# Designing a nanobody against a DUF6881 domain

The surface this nanobody covers combines hydrophobic side chains on the target's strands, a proline-rich loop leading into a helix, and several acidic residues. It belongs to a DUF6881 domain-containing protein from Actinomycetes. All structures and binding effects here are computed rather than measured, so they may be mistaken.

Target sequence: MWHLRVAWLHEFADEPVEILSEVGADGYERRKVERFRDGRIGWADEKCEVGGTGLGEVPVPPLDEINAQQEFVATRIAGGEFERAWTQALSGQ

Starting nanobody: QVQLQESGGGLVQAGGSLRLSCAASGFTSPSNLMGWYRQAPGKEREFVAVITGVVYTWYADSVKGRFTISRDNAKNTVYLQMNSLKPEDTAVYYCAAARSEFSSSFDYWGQGTQVTVSS

Predicted structure:
Amino acid sequence: MWHLRVAWLHEFADEPVEILSEVGADGYERRKVERFRDGRIGWADEKCEVGGTGLGEVPVPPLDEINAQQEFVATRIAGGEFERAWTQALSGQ
Amino acid sequence: QVQLQESGGGLVQAGGSLRLSCAASGFTSPSNLMGWYRQAPGKEREFVAVITGVVYTWYADSVKGRFTISRDNAKNTVYLQMNSLKPEDTAVYYCAAARSEFSSSFDYWGQGTQVTVSS
């Protein structure tokens, strides 16, 4: 398992501005937290989707491919940082 | 308003090739994600291939080595080169797009183009 955070720079009201993902060795997302501009939180795992958030249907690209796009800042994060965001998302239910 | 228009479908013998095109208009972001899905009668729509604005690609296992997705960003057009076609590739092929690879869903879909592979 590895974890990433993506900041997405855009002006849409209905797209996330921050995405945190737990990624399996096969490159597929296992858990995801999304934060929206108005502070709303969405989350998803293999069984549940909340707040309009869902797991990607394709593997996560390498970080350097994500960062080649001007609208994204992708960084690898520690599992503890992901778990704090996950716990926060679930407790806001 | 985003519009997607597929072309290039048709009837082809097994072992043959086809090239699908999808012209997109109305996108405001260079980071749009584009791809192809397909649906055979009585089956659920399935993923075929996707390509990012920086030409990173991903394929379903069933088409790897036979299909190649590409894009021409100047024309805002995505192509699917389908080689070594099999009868099981018979389906309606849909072009799909999202604002980016991190969008919540593919929000834009073409009407589809039929591909029929005969033995």

Residues are numbered sequentially along each chain, not by an antibody scheme. Each round tests a nanobody mutation against the current lead, the best design so far.

## Round 1

Problem: What happens on changing Trp58 to Asn in CDR2?

Solution: Computed binding goes down, and Trp58 stays. The tryptophan rests against the target's Val58 and Pro59, whereas the variant cannot be placed reliably. A small amide probably replaces that broad ring poorly.

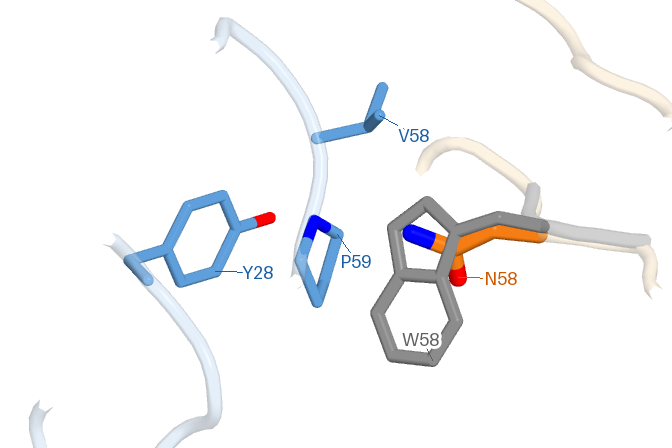
Trp58 (gray) to Asn (orange), overlaid on the earlier pose, with target Tyr28, Val58 and Pro59 (blue). Each close-up shows one of several predicted models, with close polar atoms joined by dashes; the text goes by what most predictions agree on, which may be fewer bonds.

## Round 2

Problem: How does Tyr56 to Trp, also in CDR2, compare?

Solution: It scores above the starting design and becomes the current lead. Both rings contact the target's Pro61, Pro62 and Glu65. Prolines stack well on aromatic faces, and the larger indole may cover them more fully.

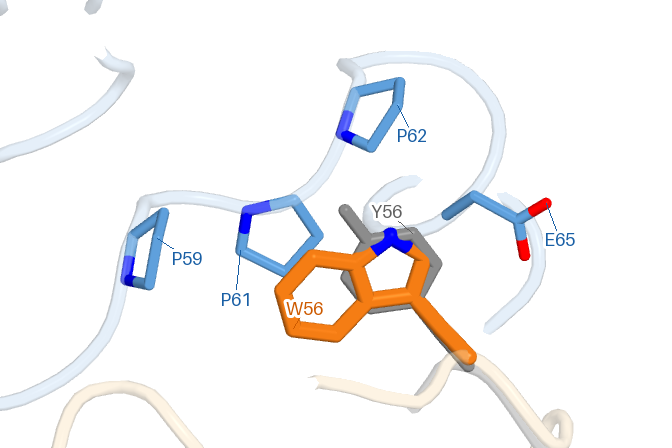
Tyr56 to Trp, beside target Pro59, Pro61, Pro62 and Glu65.

## Round 3

Problem: In CDR1, what does Ser31 to Arg do?

Solution: Computed binding drops sharply, so Ser31 remains. The serine touches and hydrogen-bonds to the target's Glu71. Arginine could in principle pair with that acid, but no dependable pose emerges, perhaps because the long side chain lacks room.

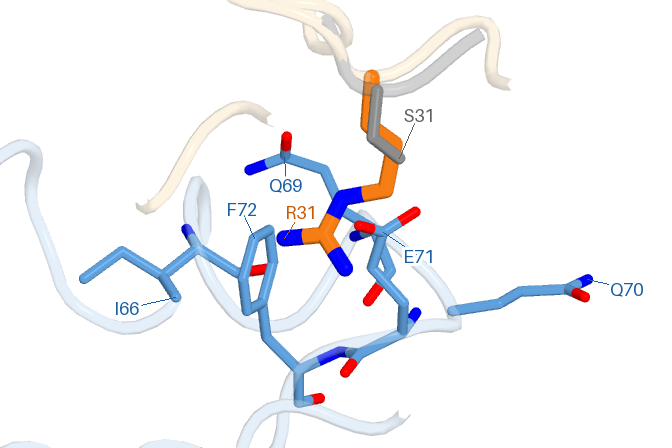
Ser31 to Arg, overlaid on the earlier pose, near target Gln69, Glu71 and Phe72.

## Round 4

Problem: What follows from Val50 to Asn in CDR2?

Solution: The variant scores below the current lead and is dropped. Valine sits against the target's Val58, which asparagine only grazes. Losing a hydrophobic pairing is the likely cost.

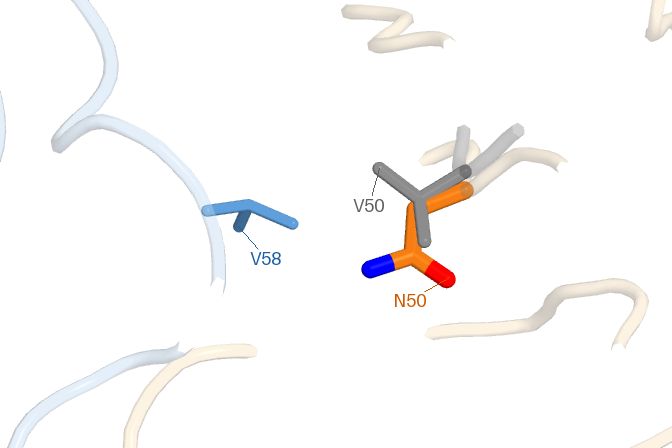
Val50 to Asn, with target Val58.

## Round 5

Problem: How does Ser103 to Asn in CDR3 fare?

Solution: Computed binding is about unchanged, and the mutation is not kept. Either side chain hydrogen-bonds to the target's Glu15, which may explain the tie. Nearby, the binder's Phe102 loses contact with target Trp8, while its backbone gains a hydrogen bond to target Lys32.

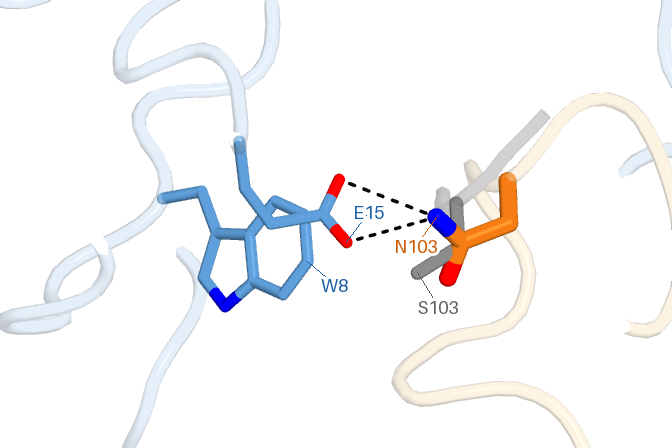
Ser103 to Asn, with target Trp8 and Glu15.

## Round 6

Problem: What is the effect of Val54 to Ile in CDR2?

Solution: Computed binding falls, and the current lead stands. Valine contacts the target's Ala68 and Gln69, while isoleucine contacts Glu65 and Gln69. Extra hydrocarbon beside an acid may be unfavorable, even though the binder's Ser104 gains a hydrogen bond to target Glu34.

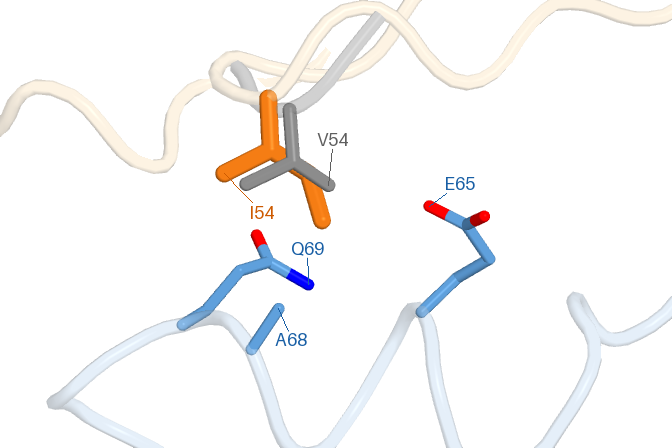
Val54 to Ile, with target Glu65, Ala68 and Gln69.

## Round 7

Problem: Where does the neighboring mutation, Val55 to Gly, rank?

Solution: It scores above the current lead and is carried forward. Neither residue touches the target consistently, so contacts do not explain the gain. Glycine might let CDR2 bend more comfortably.

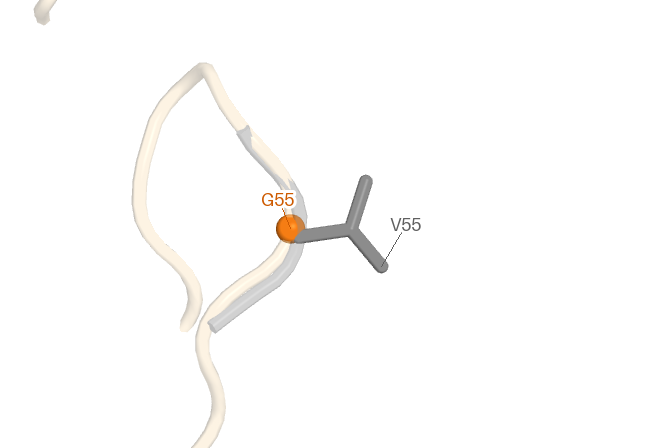
Val55 to Gly, with no target residue near enough to draw.

## Round 8

Problem: What does Trp58 to Leu do in CDR2?

Solution: Computed binding goes down, so tryptophan is retained. Both residues meet the target's Pro59. Elsewhere, binder Ser104 reaches target Gly54, and binder Phe102 leaves target Trp8. Taken with the asparagine result, this suggests that a flat ring matters more here than hydrophobicity alone.

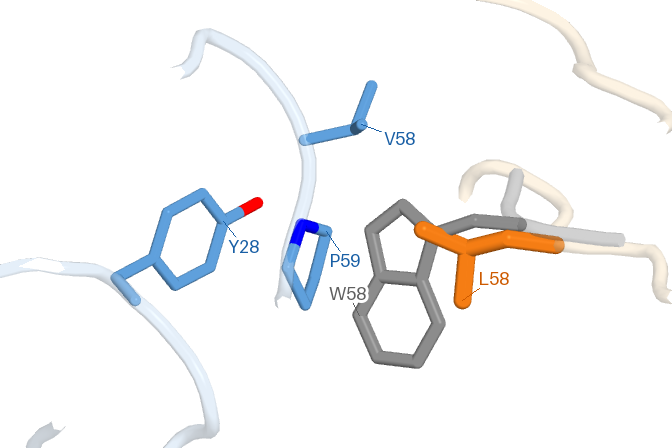
Trp58 to Leu, with target Tyr28, Val58 and Pro59.

## Round 9

Problem: In CDR3, how does Phe102 to Met compare?

Solution: The two score about level, and Phe102 stays. Methionine keeps the contacts with the target's Val6, Ile19, Ile66 and Phe72 but misses Trp8, while other binder contacts come and go. A flexible hydrophobic chain apparently fills this patch about as well as the ring.

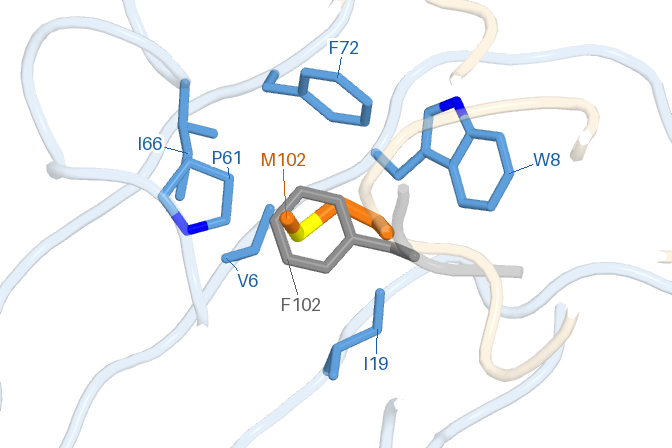
Phe102 to Met, among target Val6, Trp8, Ile19, Ile66 and Phe72.

## Round 10

Problem: What comes of Val54 to Ser in CDR2?

Solution: Computed binding goes up, making this the current lead. Serine gives up the target's Ala68 and keeps Gln69, while hydrogen-bonding to both the side chain and backbone of target Glu65. This helix surface seems to suit a small hydroxyl better than valine or isoleucine, whose side chains cannot form such bonds.

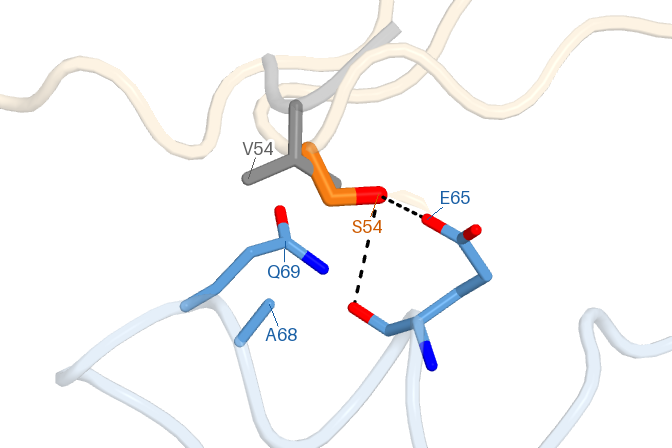
Val54 to Ser, with target Glu65, Ala68 and Gln69.

## Round 11

Problem: How does the design respond to Arg99 to Glu in CDR3?

Solution: It scores below the current lead, which keeps Arg99. Arginine lies against the target's Trp8, Phe12 and Glu15 and forms salt bridges with Asp14 and Glu15. Glutamate preserves the aromatic contacts but loses the bridges, and the acidic loop probably repels it.

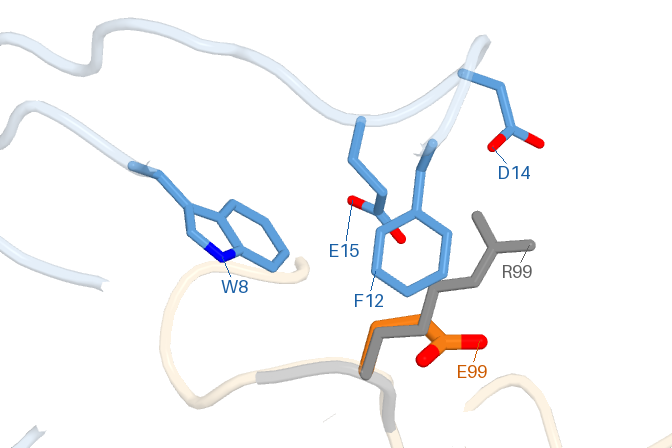
Arg99 to Glu, with target Trp8, Phe12, Asp14 and Glu15.

## Round 12

Problem: What about Trp58 to His in CDR2?

Solution: Computed binding holds roughly steady, and the mutation is not adopted. Like tryptophan, histidine contacts the target's Val58 and Pro59, and it adds a hydrogen bond to target Tyr28. This fits a preference for an aromatic ring, which asparagine and leucine lack.

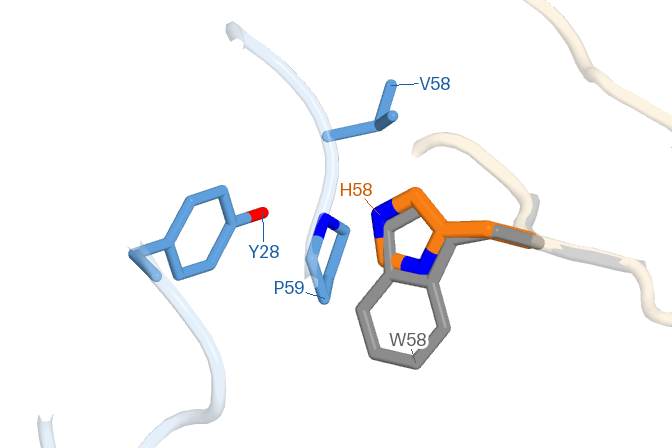
Trp58 to His, with target Tyr28, Val58 and Pro59.

## Round 13

Problem: Where does Ser103 to Lys in CDR3 rank?

Solution: This variant scores above the current lead and replaces it. Serine's hydrogen bond to the target's Glu15 gives way to a salt bridge, with lysine lying along that glutamate. The binder's Glu101 also gains contact with target Pro61. Binder Phe102 trades target Trp8 for Lys32 just as it did with neutral asparagine at 103, so the added charge is the likelier cause.

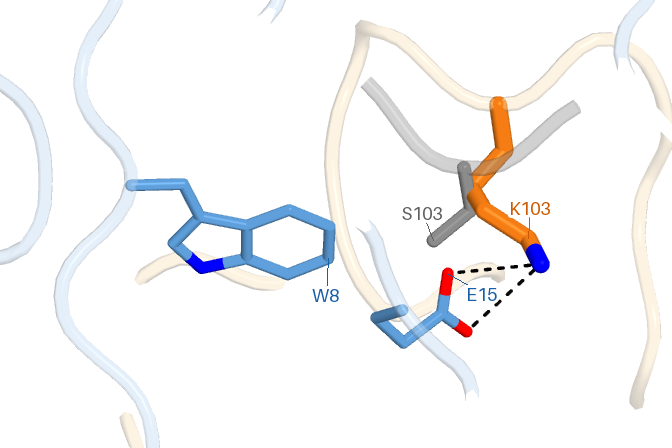
Ser103 to Lys, with target Trp8 and Glu15.

## Round 14

Problem: What happens with Trp56 to Met in CDR2?

Solution: Computed binding falls steeply, and Trp56 stays. Tryptophan spans the target's Pro59, Pro61, Pro62 and Glu65, but methionine reaches only Glu65. The binder's framework Phe47 also loses target Val58. The order of tryptophan, tyrosine, then methionine suggests that these prolines favor a wide aromatic face.

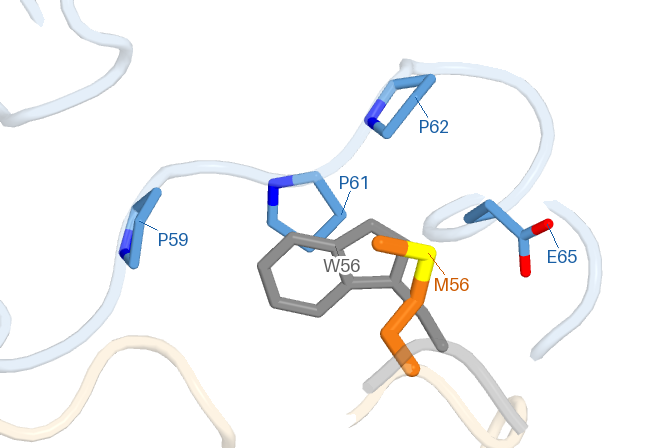
Trp56 to Met, with target Pro59, Pro61, Pro62 and Glu65.

## Round 15

Problem: How does Lys103 to Tyr in CDR3 fare?

Solution: It scores far below the current lead and is set aside. The salt bridge to the target's Glu15 disappears and the pose shifts, placing tyrosine among target Leu4, Val6, Ile19, Glu29, Val60 and Ile66. The binder's Ser31 loses its packing against target Glu71 and Phe72, and its Gly53 loses a backbone hydrogen bond to target Gln69. The new contacts apparently cannot repay these losses.

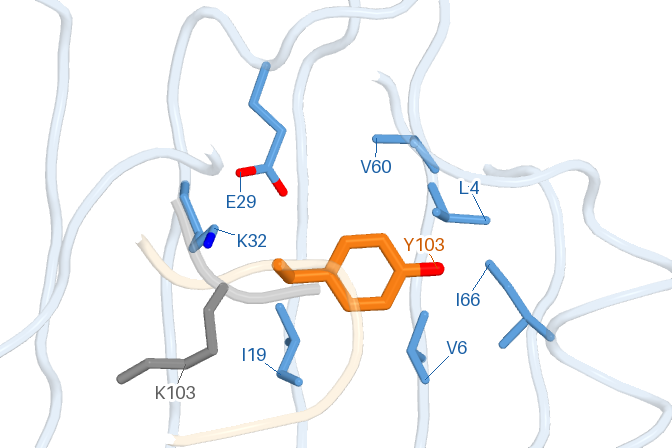
Lys103 to Tyr, with the earlier binder overlaid on the new pose, near target Leu4, Val6, Ile19, Lys32 and Ile66.

## Round 16

Problem: What does Ser100 to Asp do in CDR3?

Solution: Computed binding goes down a long way, so serine remains. Serine nestles against the target's Trp8 and Phe72, while aspartate keeps only Trp8. Binder Gly53 also loses its bond to target Gln69, and binder Lys103 its packing against target Glu15. A carboxylate is probably costly to bury beside these rings.

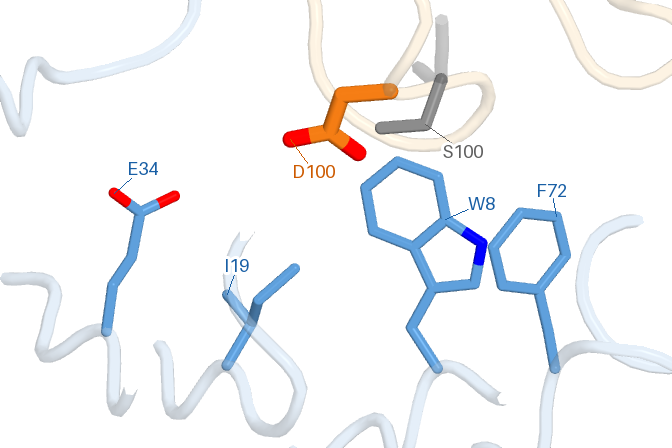
Ser100 to Asp, with target Trp8, Ile19, Glu34 and Phe72.

## Round 17

Problem: In CDR2, what follows from Thr52 to Ser?

Solution: The variant scores about even with the current lead, which is retained. Threonine only brushes the target's Pro61 and Gln69, and serine makes no lasting contact, so the missing methyl group seems to matter little.

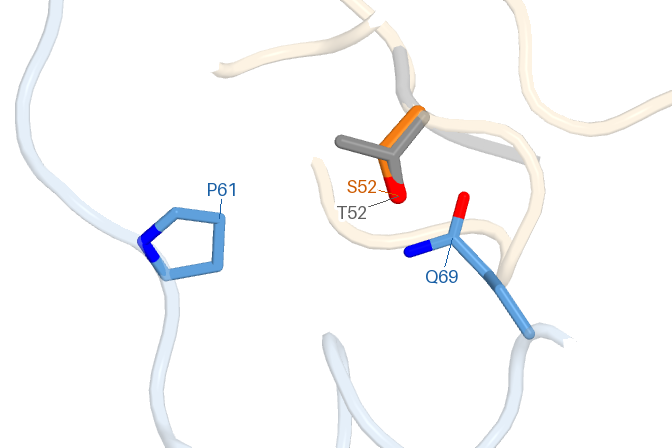
Thr52 to Ser, with target Pro61 and Gln69.

## Round 18

Problem: How does Ser100 to Ile in CDR3 compare?

Solution: Computed binding drops heavily, and the mutation is discarded. Isoleucine still touches the target's Trp8 and Phe72, and binder Thr52 gains a hydrogen bond to target Glu65. In CDR1, however, Ser29 loses its hydrogen bond to target Glu71, and Ser31 its packing against target Glu71 and Phe72. Since aspartate also fares poorly, this position may have room only for a small side chain.

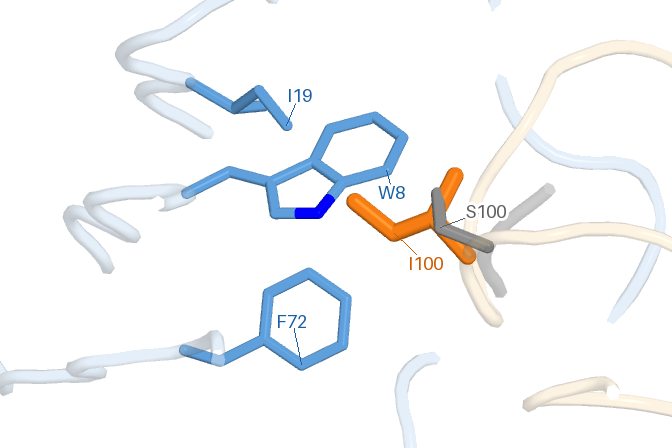
Ser100 to Ile, with target Trp8, Ile19 and Phe72.

## The resulting design

The best design in the series comes from round 13 and carries Val54 to Ser, Val55 to Gly, Tyr56 to Trp and Ser103 to Lys. It scores far above the start, and its interface is predicted with confidence.

Final nanobody: QVQLQESGGGLVQAGGSLRLSCAASGFTSPSNLMGWYRQAPGKEREFVAVITGSGWTWYADSVKGRFTISRDNAKNTVYLQMNSLKPEDTAVYYCAAARSEFKSSFDYWGQGTQVTVSS

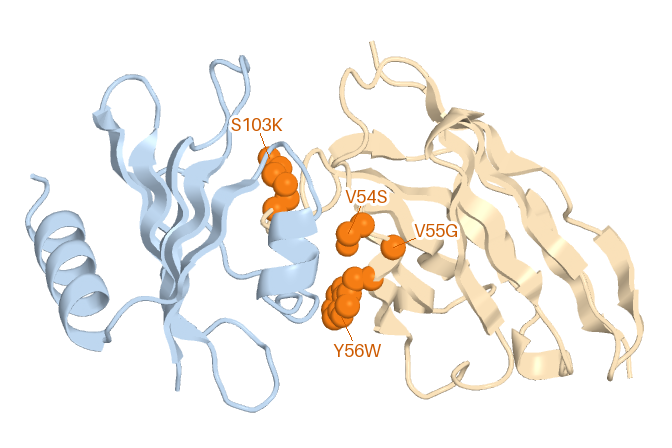
The whole final complex, with the target pale blue, the binder pale orange and the side chains that differ from the start as orange spheres.

## What this target wants from a binder

Along the target's proline-rich loop, the predictions favor aromatic faces from CDR2: tryptophan at 56, and tryptophan or histidine at 58, supported by the binder's hydrophobic Val50. They also favor a small hydrogen-bonding residue at 54, facing target Glu65, and glycine at 55.

In CDR3, they favor positive charges at 99 and 103 against the target's acidic Asp14 and Glu15 loop, a small serine at 100, and phenylalanine or methionine at 102 for the hydrophobic patch. In CDR1, serines at 29 and 31 meet target Glu71.

The largest predicted penalties come from enlarging binder position 31 or 100, removing the ring at 56, or placing tyrosine at 103. The predictions also argue against an acid at 99, asparagine at 50, extra hydrocarbon at 54 and a nonaromatic side chain at 58.